Side-chain swaps in an antibody Fv against the N-terminal domain of RimO

The surface this antibody Fv covers is a largely acidic patch of helices and adjoining loops on the MTTase N-terminal domain of RimO, the ribosomal protein uS12 methylthiotransferase of Shewanella sp. All structures and binding outcomes here are computed predictions rather than measurements.

Target sequence: NRIGFVSLGCPKNLVDSERILTQLRIDGYEVTNSYDNADLVIVNTCGFIDAAVEESLDAVREALEENGKVIVTGCLGAKENQIREVHPDVLEITGPHSYEAVLKHVHKYVP

Starting Fv: VH: QVQLVQSGAEVKKPGASVKVSCKASGYTFTDHGMHWVRQAPGQGLEWMGYINPDNGATSYHQNFKDRVTMTRDTSISTAYMELSRLRSDDTAVYYCARDPSKTSPYYVMDIWGQGTTVTVSS VL: DIVMSQSPSSLSASVGDRVTITCKSSQSLYSSRSKKNYLAWYQQKPGKSPKLLIYWASTRESGVPDRFSGSGSGTDFTLTISSLQPEDFATYYCQQSYIYATFGQGTKLEIK

Numbering runs sequentially along each chain, not by an antibody scheme. Binder residues carry the label VH or VL, and unlabelled residues belong to the target. At the outset, VL lies along the helix bearing Asp58, Arg61, Glu62 and Glu65, while VH covers Leu64 and the stretch from Glu85 to Asp89. Each trial is built on and compared with the current lead, initially this Fv.

The first trial swaps VH Pro105 to Asn in CDR-H3, and predicted affinity is greatly reduced. The proline only grazes Asp89, yet the variant cannot be placed on the target with confidence. So light a contact does not explain the loss, and the ring may instead help shape the loop.

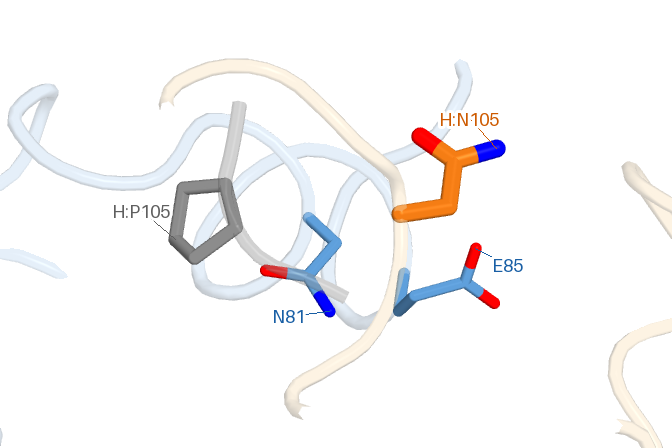
VH Pro105 to Asn with target Asn81 and Glu85, the old binder laid onto the new pose; old side chains are gray, new ones orange and target residues blue. Only one of the repeated predictions is pictured each time, with dashes for its possible hydrogen bonds; some don't hold up in repeat predictions, and the text doesn't count them.

With VH Thr103 to Arg, VH Tyr106 to Leu and VL Ser34 to Thr, the modelled interface becomes slightly stronger. Where VH Thr103 only skims the surface, the longer arginine hydrogen-bonds to the backbone of Glu65 and Glu66. VH Leu106 brushes Glu65, whereas the tyrosine has no steady partner, and VL Thr34 settles against Glu62. No swap can be credited alone, and all three enter the current lead.

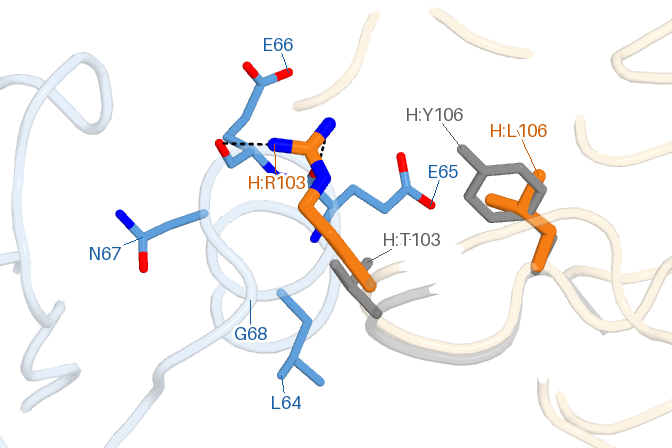
VH Thr103 to Arg and VH Tyr106 to Leu, with target Leu64 through Gly68.

Predicted affinity for the variant combining VH Arg103 to Lys, VL Ser32 to Ile and VL Tyr100 to Leu goes down sharply. In the current lead, the arginine bonds to the target backbone, the serine lies at the edge of Asp58, and the tyrosine rests on Glu85 and Val86. The variant has no reliable pose, so its contacts cannot identify the cause.

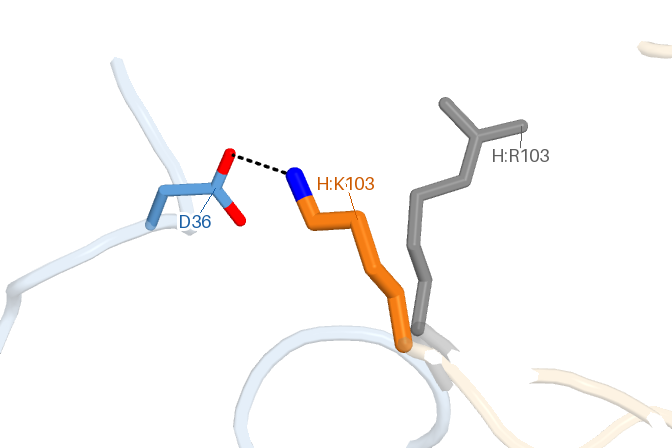
VH Arg103 to Lys with target Asp36, the old binder laid onto the new pose.

Carrying VH Ser104 to Tyr, the binder probably binds less readily in the model. The serine hydrogen-bonds to the Leu64 backbone. The tyrosine gives up that bond and spreads over Leu64, Glu65 and Asp89, while VH Tyr50 and VH Asn52 lose their hydrogen bonds to Asp89. The ring may be crowding CDR-H2 away from its partner.

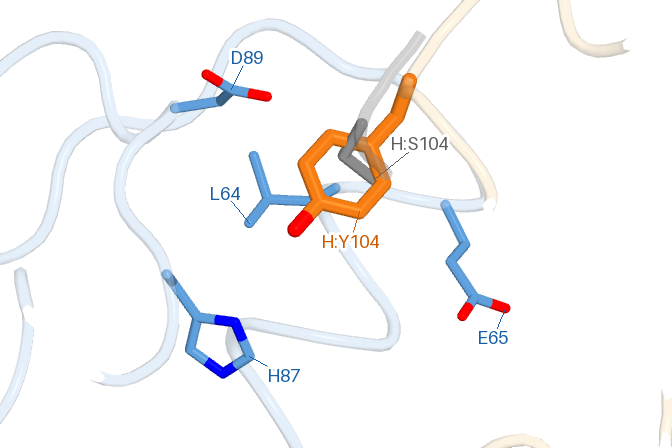
VH Ser104 to Tyr, with target Leu64, Glu65, His87 and Asp89.

Expected affinity after VH Ala57 to Ile, VH Leu106 to Tyr and VL Arg33 to His is reduced. The alanine and leucine make only glancing contacts, but VL Arg33 forms salt bridges with Glu55 and Glu62. A shorter, mostly neutral histidine would replace these poorly, although the grouped swaps and an uncertain pose leave that explanation tentative.

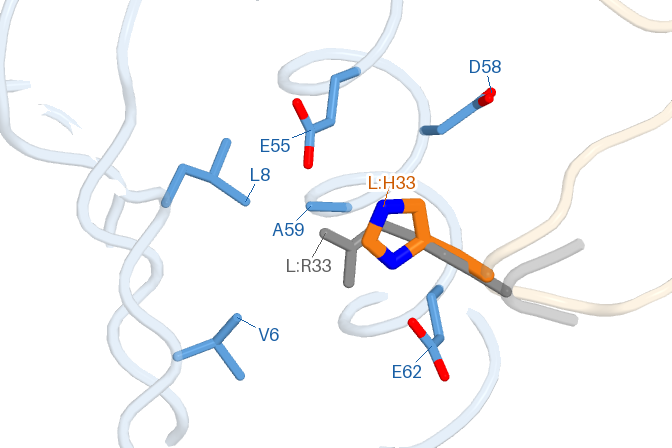
VL Arg33 to His, with target Glu55, Asp58, Ala59 and Glu62.

Under VH Ser104 to Gly, the computed interface becomes stronger. The serine's contacts with Leu64 give way to a hydrogen bond from the glycine backbone to Asp89. Alongside it, VH Arg103 reaches Asn67 and Gly68, and VH Pro105 meets Pro88. Removing the side chain plausibly lets the loop fit more closely, and the glycine joins the current lead.

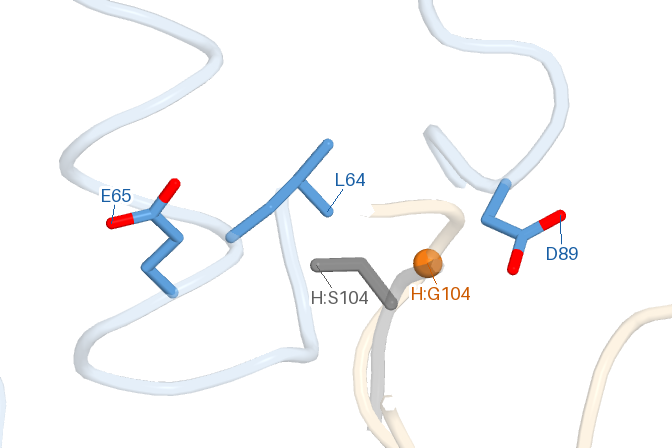
VH Ser104 to Gly, with target Leu64, Glu65 and Asp89.

Predicted affinity for the VL Arg33 to Tyr variant goes down. The ring keeps contact with Asp58, Ala59 and Glu62 and extends to Leu8 and Glu55, but the Glu62 salt bridge disappears, as do some CDR-H3 hydrogen bonds. On this acidic helix, charge appears to be worth more than broader coverage.

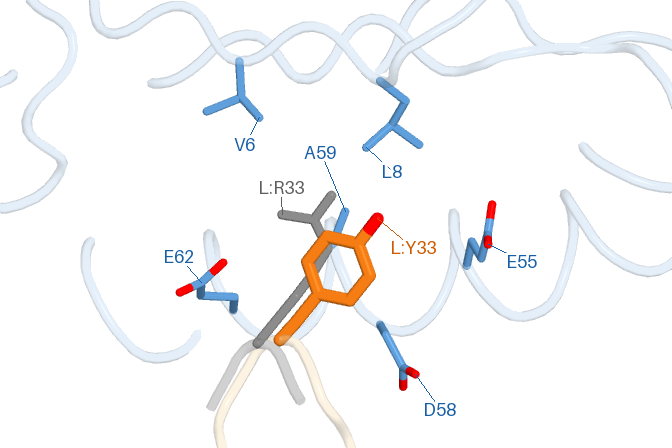
VL Arg33 to Tyr, with target Leu8, Glu55, Asp58, Ala59 and Glu62.

Given VH Ala57 to Val, VH Tyr107 to Phe and VL Tyr100 to Met, the binder is predicted to bind more readily. The valine sits more fully on Pro88 than the alanine does. The phenylalanine loses the tyrosine's hydrogen bond to the Val86 backbone, and the methionine stays against Glu85 without bonding to it. Nonpolar side chains may suit the area around Val86 and Pro88, though their separate effects are unknown. All three are carried forward.

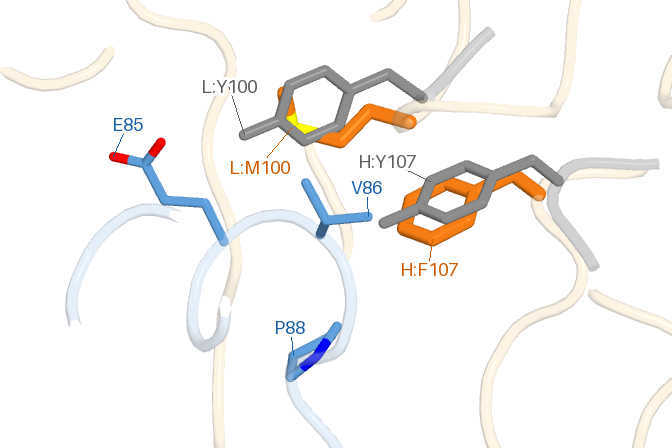
VH Tyr107 to Phe and VL Tyr100 to Met, with target Glu85, Val86 and Pro88.

Modelled affinity after VH Asp99 to Gln, VH Arg103 to Lys and VH Pro105 to Tyr is essentially unchanged. The lysine loses the arginine's hold on Glu65 through Gly68, and the glutamine just reaches Asp89. The tyrosine leaves Pro88 but adds contact with Leu64 and Glu65 and a hydrogen bond to His87. Gains and losses may cancel, and the current lead stands.

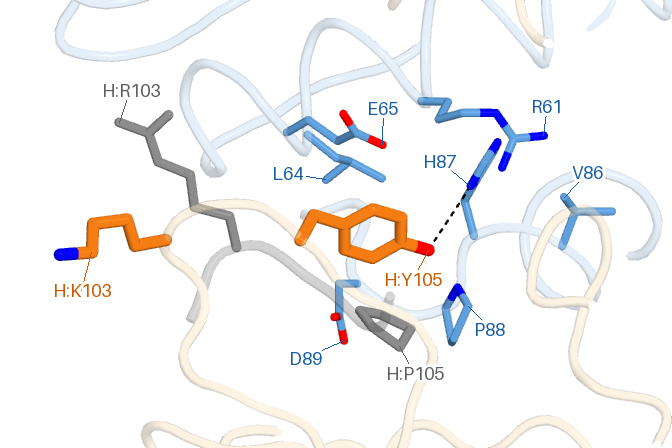
VH Pro105 to Tyr and VH Arg103 to Lys with target Leu64, Glu65 and Val86 through Asp89, the old binder laid onto the new pose.

With VH Val57 to Ala, VL Lys36 to Arg and VL Met100 to Leu, the predicted interface becomes stronger. The alanine loosens contact with Pro88, and the arginine preserves the lysine's salt bridge to Glu65. The leucine lies against Val86 instead of Glu85, a plausibly better match for a hydrophobic side chain. VH Gly104 also gains a backbone-to-backbone hydrogen bond with Leu64. The swaps share the credit, and this variant becomes the current lead.

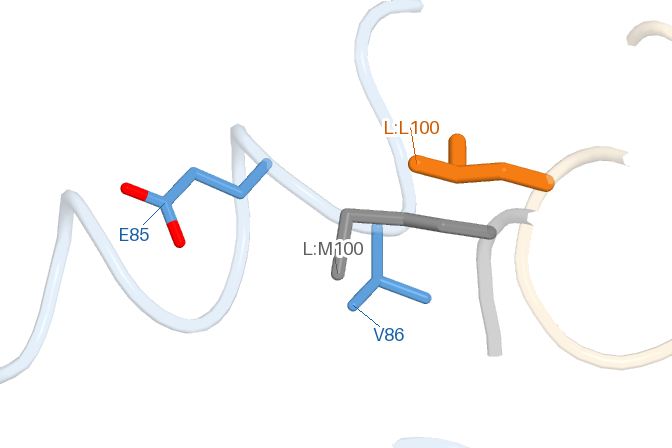
VL Met100 to Leu, with target Glu85 and Val86.

Predicted affinity for the VL Tyr98 to Trp variant stays about the same. Both residues lean on Arg61 and hydrogen-bond to it through their backbone, so the larger ring seems to add little. The tyrosine is retained.

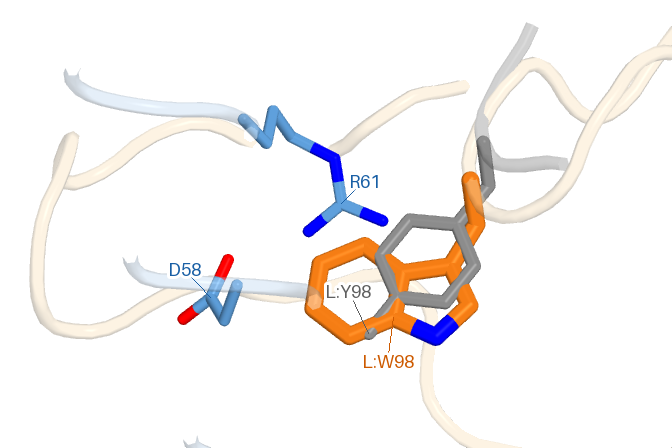
VL Tyr98 to Trp, with target Asp58 and Arg61.

Bearing VL Ser31 to Arg, VL Thr34 to Arg and VL Leu100 to Tyr, the binder is expected to bind less readily. VL Arg31 turns a hydrogen bond with Asp58 into a salt bridge, VL Arg34 adds bridges to Glu65 and Glu66, and the tyrosine bonds to the Glu85 backbone. However, VL Arg31 also brings positive charge close to Arg61, which loses its packing against VL Tyr98. That disturbance may outweigh the new bonds.

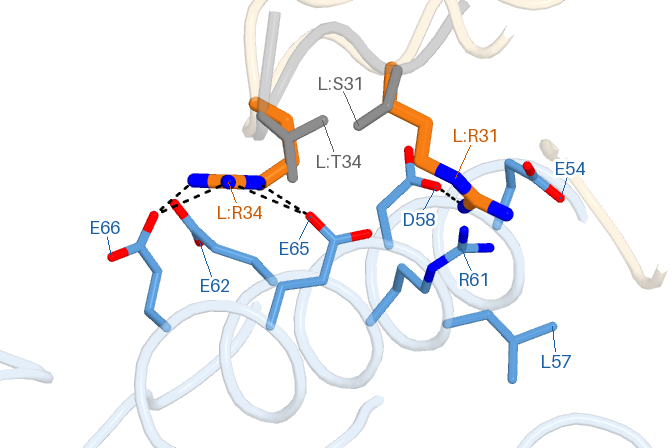
VL Thr34 to Arg and VL Ser31 to Arg, with target Asp58, Arg61, Glu62, Glu65 and Glu66.

Computed affinity after VH Ala57 to Met, VH Thr58 to Val and VL Tyr98 to Glu is reduced. The methionine reaches Arg84, and the valine stays as marginal to Pro88 as the threonine. The glutamate trades aromatic contact with Arg61 for a salt bridge, but lands near Asp58. With opposite target charges so close together, attracting one probably means repelling the other.

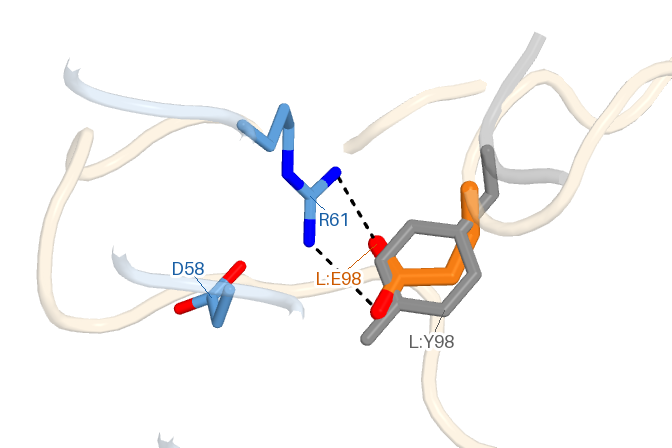
VL Tyr98 to Glu, with target Asp58 and Arg61.

Under VH Leu106 to His, VL Thr34 to Asn and VL Tyr38 to Ala, the modelled interface becomes much weaker. The histidine and asparagine add hydrogen bonds to the Leu64 backbone and to Glu65, respectively. The alanine, however, scarcely reaches Arg61, whereas the tyrosine lies across Arg61 and Glu65 and bonds to the latter. Losing that ring is the likeliest cause, though it is not tested alone.

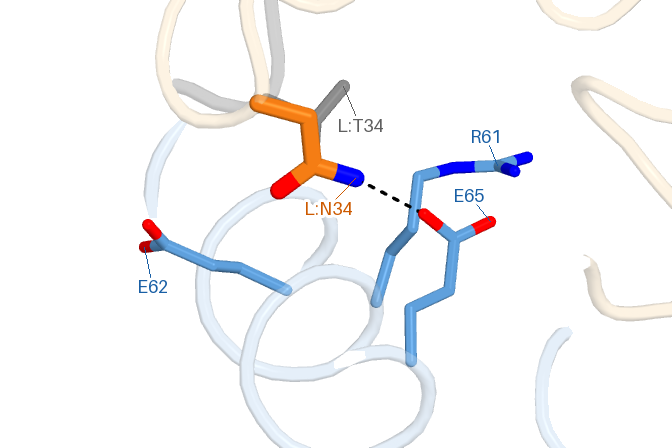
VL Thr34 to Asn, with target Arg61, Glu62 and Glu65.

Predicted affinity for the variant with VH Gly104 to Glu, VL Ser32 to His and VL Ser97 to Glu falls steeply. In the current lead, the glycine bonds to the Leu64 backbone, and the serines lightly touch Asp58 and Arg61. No dependable pose emerges for the variant. Added bulk in CDR-H3 and negative charge facing an acidic surface are both possible causes.

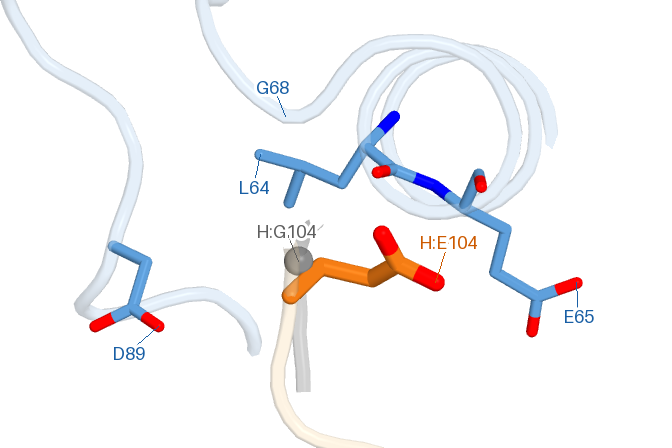
VH Gly104 to Glu, with target Leu64, Glu65, Gly68 and Asp89.

With VH Phe107 to Trp, the binder is predicted to bind slightly more readily. Both rings rest on Pro88, and the broader indole may cover it better. Elsewhere, VH Ala57 closes on Pro88 and VH Arg103 gains a salt bridge to Asp36, while VL Arg33 loses its bridge to Glu55. The tryptophan is kept.

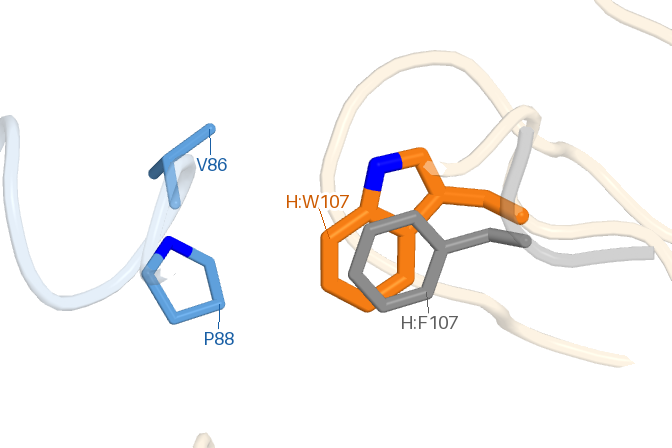
VH Phe107 to Trp, with target Val86 and Pro88.

This variant ranks highest in the series, far above the starting Fv in predicted binding. It differs from the start in having VH Arg103, VH Gly104, VH Leu106, VH Trp107, VL Thr34, VL Arg36 and VL Leu100, and its interface is modelled with confidence.

Final Fv: VH: QVQLVQSGAEVKKPGASVKVSCKASGYTFTDHGMHWVRQAPGQGLEWMGYINPDNGATSYHQNFKDRVTMTRDTSISTAYMELSRLRSDDTAVYYCARDPSKRGPLWVMDIWGQGTTVTVSS VL: DIVMSQSPSSLSASVGDRVTITCKSSQSLYSSRTKRNYLAWYQQKPGKSPKLLIYWASTRESGVPDRFSGSGSGTDFTLTISSLQPEDFATYYCQQSYILATFGQGTKLEIK

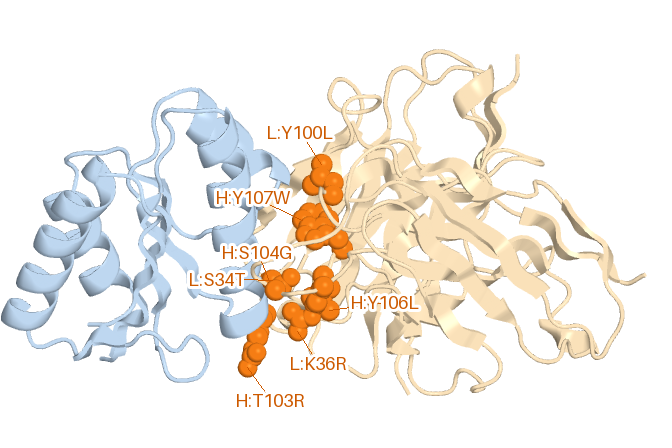
The whole final complex, with the target pale blue, the binder pale orange and the side chains that differ from the start as orange spheres.

Along the target's acidic helix, the predictions favor positive side chains at selected sites: VL Arg33 against Glu62, VL Arg36 against Glu65 and Glu66, and VH Arg103 reaching the Glu66 backbone and Asp36. Around Arg61 they favor neutral residues, with tyrosine at VL 38, tyrosine or tryptophan at VL 98, and serine at VL 31 bonding to Asp58. Over Val86 and Pro88 they lean toward hydrophobic side chains such as VL Leu100 and VH Trp107, while VH Tyr50 and VH Asn52 supply hydrogen bonds to Asp89. Within CDR-H3, glycine is preferred at VH 104 and proline serves well at VH 105, although tyrosine is tolerated there alongside other swaps.

The predictions argue against bulk at VH 104, asparagine at VH 105 and loss of the charge at VL 33. More tentatively, because the evidence comes from grouped swaps, they disfavor removing the VL Tyr38 ring, enlarging VL Ser32, or placing a charge of either sign where it faces both Asp58 and Arg61.